An arginine on a surface loop marks this site, where charged residues lie beside a strip of leucines and valine. The target is the radical SAM core domain of GTP 3',8-cyclase from Haemophilus ducreyi, and the binder is a 119-residue nanobody. Every structure and binding effect here comes from computer prediction, not measurement.

Target: RFQRQYTYLRLSITEVCNFRCNYCLPDGYRPPSHKQRFLNLVEIKRLARTFANLGTEKIRITGGEPTLRKDFLEIVETISQTEGIHKIALTTNGYRMERDIHLWQQVGITDLNISVDSLDPRQFQLITGENKLQSILKGIDRAFELGYKKIKVNAVLMKQYTAAELDKFLAWIKHKPIQMRFIELMETGEMDNFFKTQHLSGQTVMQRLLAEGWRLQPKAVNDGPAK

Starting nanobody: QVQLVESGGGLVQAGGSLRLSCGASGTISSIHGFGWYRQASGKQRELVASILGLRTINYADSVKGRFTISRDNAKNTVYLQMNSLKPEDTAVYYCKALDYDEYYTLDYWGQGTQVTVSS

Computed backbone of the complex, before any changes:
Amino acid sequence: RFQRQYTYLRLSITEVCNFRCNYCLPDGYRPPSHKQRFLNLVEIKRLARTFANLGTEKIRITGGEPTLRKDFLEIVETISQTEGIHKIALTTNGYRMERDIHLWQQVGITDLNISVDSLDPRQFQLITGENKLQSILKGIDRAFELGYKKIKVNAVLMKQYTAAELDKFLAWIKHKPIQMRFIELMETGEMDNFFKTQHLSGQTVMQRLLAEGWRLQPKAVNDGPAK
Amino acid sequence: QVQLVESGGGLVQAGGSLRLSCGASGTISSIHGFGWYRQASGKQRELVASILGLRTINYADSVKGRFTISRDNAKNTVYLQMNSLKPEDTAVYYCKALDYDEYYTLDYWGQGTQVTVSS
């Protein structure tokens, strides 16, 4: 009926997360009062087949923290073995990546998007509620050792935290094949006071980078061009 | 918590076949993969074949086309069908089970079974 290509699908497999990030789940995950079920393996297989038949070639697995699911490896495997799906991206906080990245690669994870909101251990713990920064950084290094050619790292822009660390992030990625992505806070009703006190616009970050001698490149605005 | 028992080893002439079995018992709901490893005398333990998740299979180059790994989920048993055996396949063969939980990953190993291939 409609000729629309669905080359990319974002698939959330859980709402459960093991971090208490101040911009999302400051009190941690709290189950809803009504029973709620996440997609099971059979349902995920059916969705992957359906969207592959519609032309989907890449699926991004996300949620709260997808790797908390006991059947995570089977989920990735099922998606990977769906004809037409060529890329499987994982969005993860990275808490188990150092230990398990080799398993994820074997079952079919092709792209990594890792959330790292601070490169300072104390700031990282203030933002996330967890003392996991060093393990996450080691996990990124292990992924490169296994042959991942580029890793995407996401950091939420927050006035108190990210603005002070911008130079640290830029220095960190200078010699690594990391695509750094800074994400603006979303204005929502429930987190409105947090948004108003912590929002740091992408325009402000861009203006600072230009003043420090960075140049805008086509398709690379958030990556920081090589100088 | 997981106990692995290998069977099916023994002596066989070159060109022959053997089928190894490894049964898992104990707290079984967390097993998400099996592997077969081998260690020849004086050598390092090496991967022979693995099955991860439901059906993600890997073989060492030296056994591709000759060995087949399979599992029976109802019995929590993994098999290694070894055909066209060569003297170089002589080793102790070990079964491994992968326990993948929400917060940790553990490997369980069997005691090993001897496979000897005579020329």

Numbering runs sequentially along each chain, without an antibody scheme. The arginine is the target's Arg96, which meets the nanobody's CDR3, while CDR1 lies near target Lys70 and CDR2 near target Glu77. Each step makes swaps in the incumbent, the best nanobody so far, and is compared with it.

Q: What does L52F+L54Y do in CDR2?

A: The pair is predicted to impair binding, and the variant cannot be placed reliably. In the incumbent, binder Leu52 rests against target Leu103, Gln106 and Val107, while binder Leu54 touches target Glu74 and hydrogen-bonds through its backbone to Glu77. Aromatic rings may crowd these helices, though neither swap can be singled out.

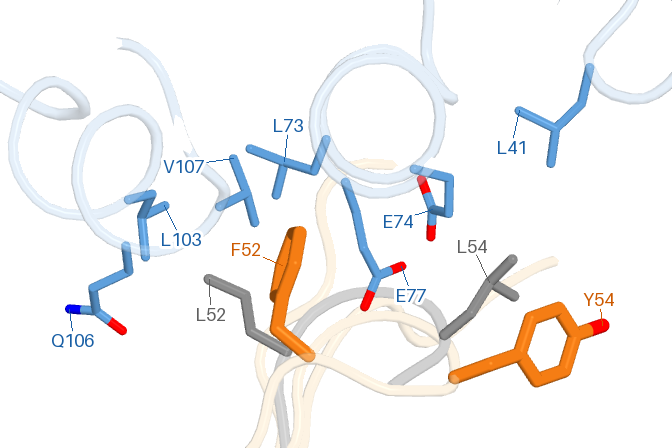
L52F+L54Y is overlaid on the earlier pose near target Glu74, Glu77, Leu103 and Val107, with old side chains gray, new ones orange and target residues blue. Dashes in these pictures mark polar contacts in a single prediction; a bond that most other predictions lack is treated as absent in the text.

Q: What about H32N in CDR1?

A: Predicted binding is improved, and this becomes the incumbent. Like histidine, the asparagine hydrogen-bonds to target Glu74 and the backbone of Lys70, but it no longer presses against Glu74. Binder Leu54 also leaves that glutamate, and binder Asp107 gains a salt bridge to target Arg99. A side chain less bulky than the ring may let the nanobody settle better.

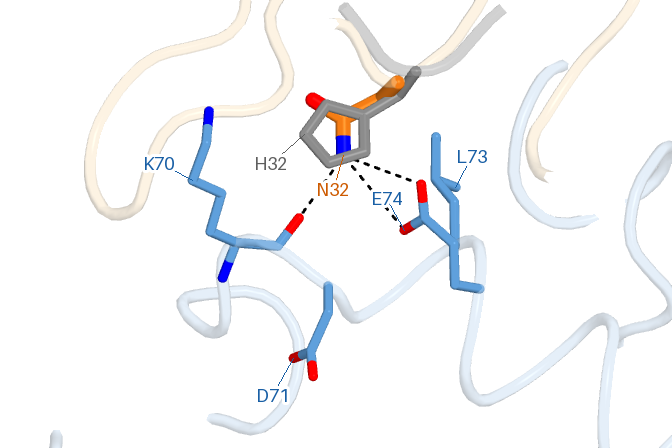
H32N is shown with target Lys70, Leu73 and Glu74.

Q: How does T105W fare in CDR3?

A: Predicted binding is sharply reduced, and no dependable pose emerges. Binder Thr105 hydrogen-bonds to target Arg96 and Asp100, and lies against Arg99 with a backbone hydrogen bond to it. A large indole probably cannot fit where a small hydroxyl sits among these charges.

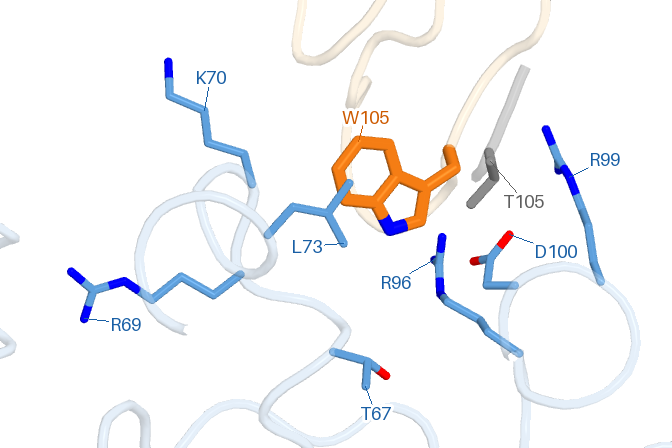
T105W is shown with target Arg96, Arg99 and Asp100.

Q: And T105H at the same position?

A: Histidine is predicted to impair binding. It keeps no lasting contact with the target, so threonine's hydrogen bonds disappear. Binder Asp101 and Tyr104 lose their backbone bonds to target Arg96, although binder Tyr100 gains one. Polarity alone seems insufficient without the right size and reach.

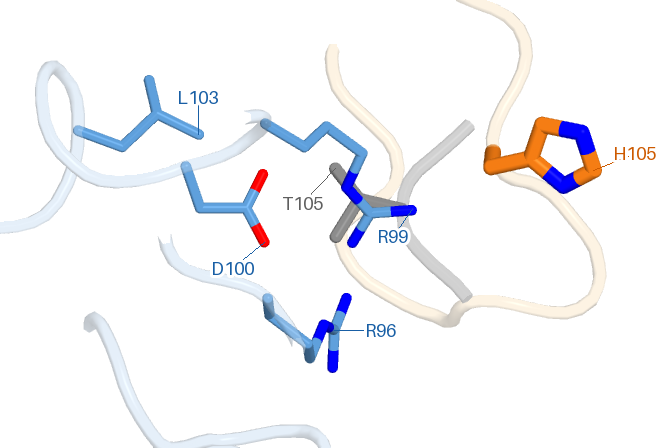
T105H appears beside target Arg96, Arg99 and Asp100.

Q: What happens with L52T+G53K in CDR2?

A: A large reduction in binding is predicted, with the binder's placement left uncertain. Threonine offers less nonpolar surface than leucine to target Leu103 and Val107. Lysine adds a long chain where glycine only grazes target Glu74 and Glu77, and despite its complementary charge it may lack room. Either swap could be responsible.

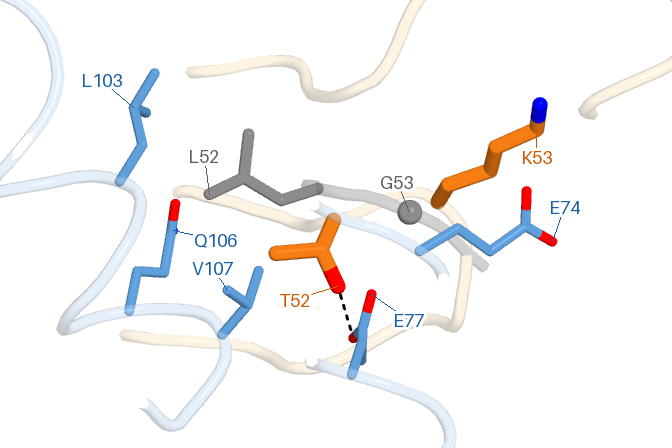
L52T+G53K is shown with target Glu74, Glu77, Leu103 and Val107.

Q: What is the effect of Y103E+T105N in CDR3?

A: Predicted binding is reduced. Binder position 103 trades tyrosine's contact with target Leu68 for a backbone hydrogen bond to Arg99. Binder Asn105 still touches target Arg99 but makes none of threonine's hydrogen bonds. That loss may matter, though the swaps are not separated here.

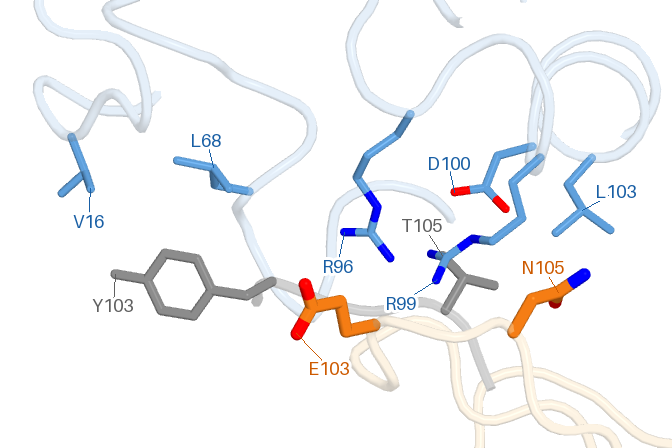
Y103E+T105N is drawn with target Leu68, Arg96, Arg99 and Asp100.

Q: How does Y100W behave in CDR3?

A: It is predicted to impair binding severely, leaving the pose unresolved. Binder Tyr100 nestles among target Lys70, Phe72, Leu73 and Arg96, hydrogen-bonding to Trp104 and the backbone of Thr67. Tryptophan is wider and has no hydroxyl, so it probably cannot reproduce this fit.

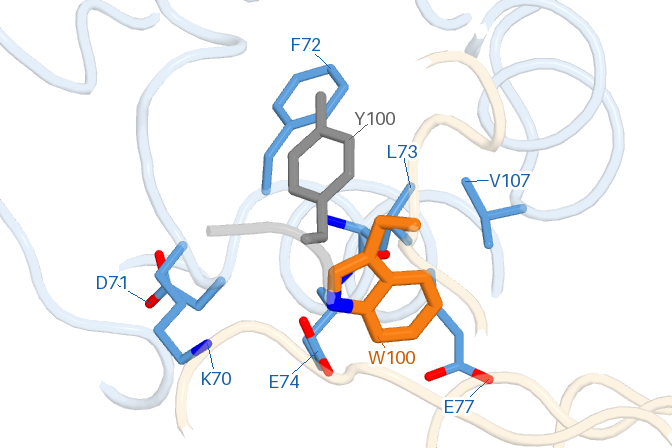
Y100W is overlaid on the earlier pose near target Lys70, Phe72 and Leu73.

Q: What does S30Y do in CDR1?

A: Predicted binding falls steeply, and the variant finds no trustworthy placement. Binder Ser30 only brushes target Lys70, so lost contacts hardly explain the result. The ring may need more room than this edge of the site offers.

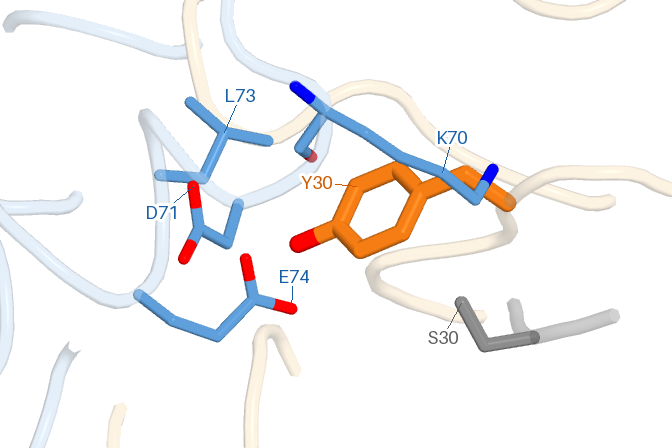
S30Y is superimposed on the earlier pose beside target Lys70, Asp71 and Glu74.

Q: What follows from Y104E in CDR3?

A: The swap is predicted to improve binding and joins Asn32 in the incumbent. The contacts do not explain why. Tyrosine's backbone hydrogen bond to target Arg96 goes, and glutamate only skims Arg96 and Arg99. Binder Thr105 and Asp107 lose their bonds to target Arg99, as does binder Tyr100 to target Thr67. A negative charge near the arginines may help at longer range.

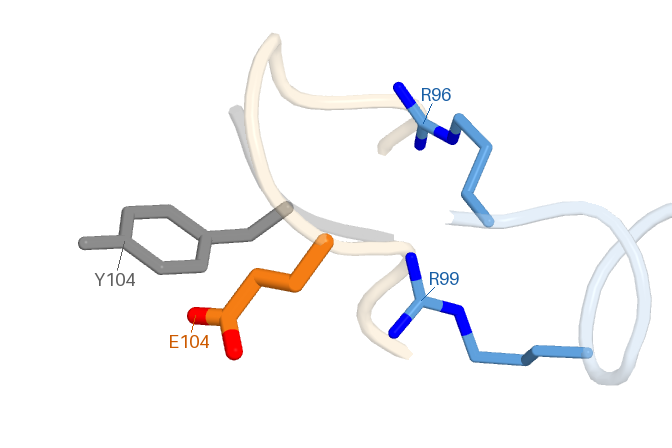
Y104E is shown with target Arg96 and Arg99.

Q: What about L52R in CDR2?

A: Predicted binding is greatly reduced, with no credible pose. This swap alone replaces the leucine lying against target Leu103, Gln106 and Val107. A long, charged side chain probably suits that largely nonpolar patch poorly.

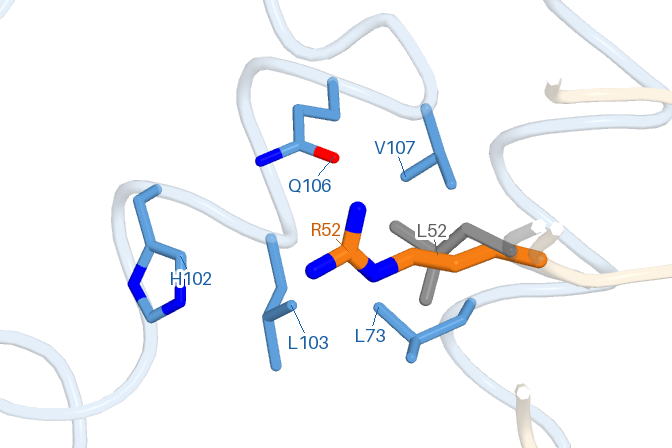
L52R is laid over the earlier pose near target Leu103, Gln106 and Val107.

Q: How does Y100F fare in CDR3?

A: It is predicted to impair binding heavily, and the arrangement of the complex becomes uncertain. In this incumbent, binder Tyr100 touches target Lys70, Phe72, Leu73, Arg96 and Asp100 and hydrogen-bonds to Trp104. Phenylalanine differs only by the missing hydroxyl, suggesting that this group helps anchor the ring.

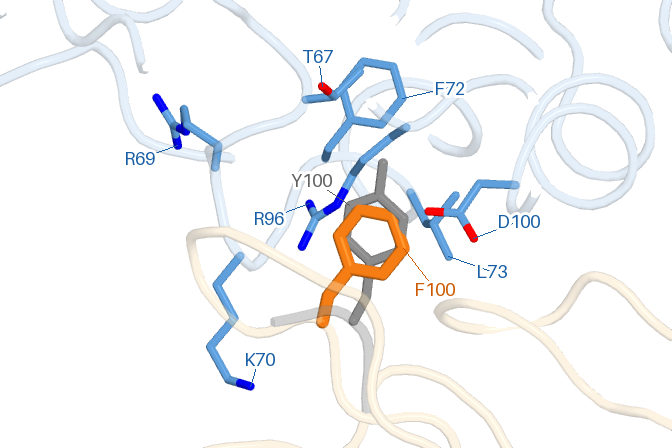
Y100F appears among target Lys70, Phe72, Leu73, Arg96 and Asp100.

Q: What does G53A+D101G do across CDR2 and CDR3?

A: Predicted binding is improved, and both swaps carry forward. Where glycine hardly reaches the target, binder Ala53 fits against target Leu73, Glu74 and Glu77. Binder Gly101 gives up aspartate's salt bridge to target Lys70 but keeps the backbone hydrogen bond to Arg96. The added methyl may fill a small gap, though the gain belongs to the pair.

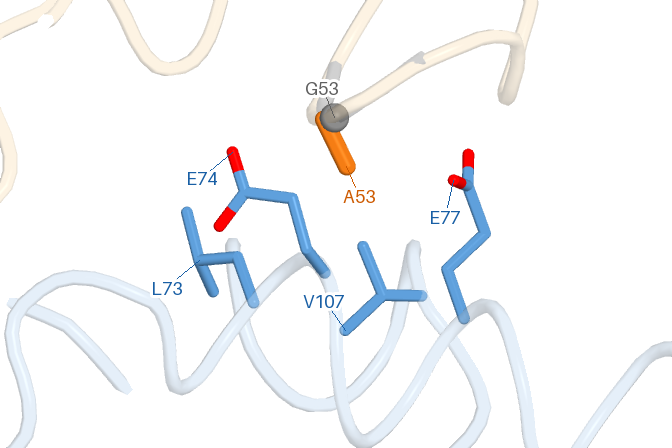
The G53A swap is shown with target Leu73, Glu74 and Glu77.

Q: What happens with N32I+L54Q in CDR1 and CDR2?

A: Together they are predicted to improve binding, giving a new incumbent. Binder Ile32 exchanges asparagine's hydrogen bonds for nonpolar contact with target Leu73. Binder Gln54 keeps leucine's contacts with target Glu74 and Glu77, and its amide may suit that acidic surface. Binder Ser29 and Ser30 now engage target Lys70, and binder Arg55 leans on target Glu77. Meanwhile, binder Tyr100 withdraws from target Phe72, Leu73 and Asp100. Neither swap can claim the gain alone.

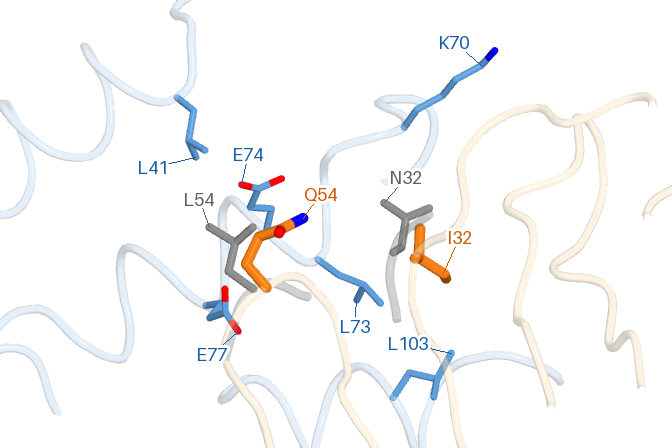
N32I+L54Q is drawn with target Lys70, Leu73, Glu74 and Glu77.

Q: What is the effect of R55H+Y100E in CDR2 and CDR3?

A: Predicted binding is strongly reduced. Binder His55 keeps the backbone bond to target Glu77 and touches Gln81, but loses arginine's salt bridge to the first and hydrogen bond to the second. Binder Glu100 gains a salt bridge to target Arg96 while losing tyrosine's hold on Thr67. The new charge pair apparently cannot offset these combined losses.

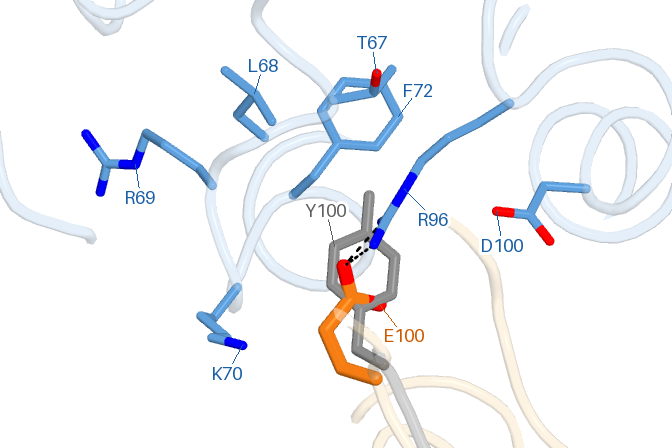
The Y100E swap is shown with target Thr67, Lys70 and Arg96.

Q: How does T105I behave in CDR3?

A: Isoleucine is predicted to impair binding greatly. It still touches target Arg99, but the hydrogen bonds to Arg96, Arg99 and Asp100 vanish. Binder Tyr100 gains contacts with target Leu73 and Asp100, while binder Ser29 and Ser30 release target Lys70. Isoleucine branches like threonine, so the missing hydroxyl is a likely cause, perhaps along with the added bulk.

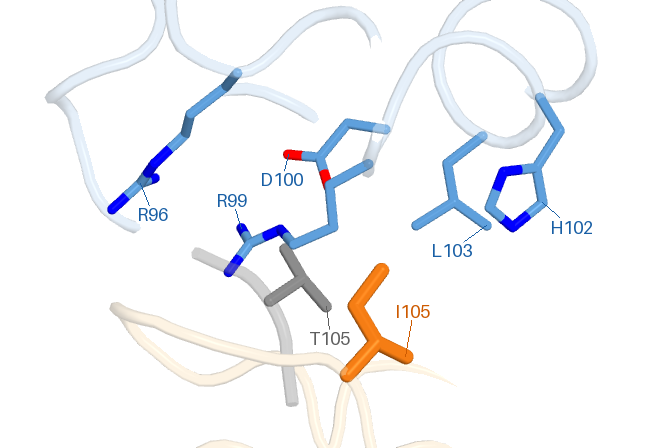
T105I appears beside target Arg96, Arg99 and Asp100.

The best design overall is the incumbent formed by N32I+L54Q. It differs from the start by H32I+G53A+L54Q+D101G+Y104E, has a confidently modelled interface and is predicted to bind far better.

Final nanobody: QVQLVESGGGLVQAGGSLRLSCGASGTISSIIGFGWYRQASGKQRELVASILAQRTINYADSVKGRFTISRDNAKNTVYLQMNSLKPEDTAVYYCKALDYGEYETLDYWGQGTQVTVSS

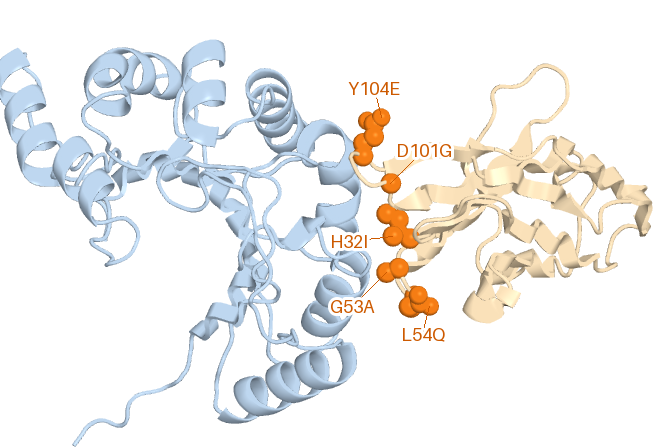
The final complex has the target in pale blue, the binder in pale orange and side chains that differ from the start as orange spheres.

For this target, the predictions favor hydroxyl-bearing anchors in CDR3: binder Tyr100 beside target Thr67, Lys70 and Arg96, and binder Thr105 among target Arg96, Arg99 and Asp100. They also favor binder Leu52 on the patch around target Leu103 and Val107. Every variant replacing one of these has reduced predicted binding. Binder Arg55 and Thr56 hold target Glu77 in the model, though neither is tested alone.

Around these, the predictions favor aliphatic Ile32 and small Ala53 against target Leu73, polar Gln54 by the target's glutamates, Gly101 with its backbone bond to target Arg96, and acidic Glu104 near the target's arginines. Of these binder residues, only Glu104 is supported by a single swap. The changes to avoid are a bulky ring at binder position 30, a positive charge at 52, and larger or hydroxyl-free side chains at 100 and 105.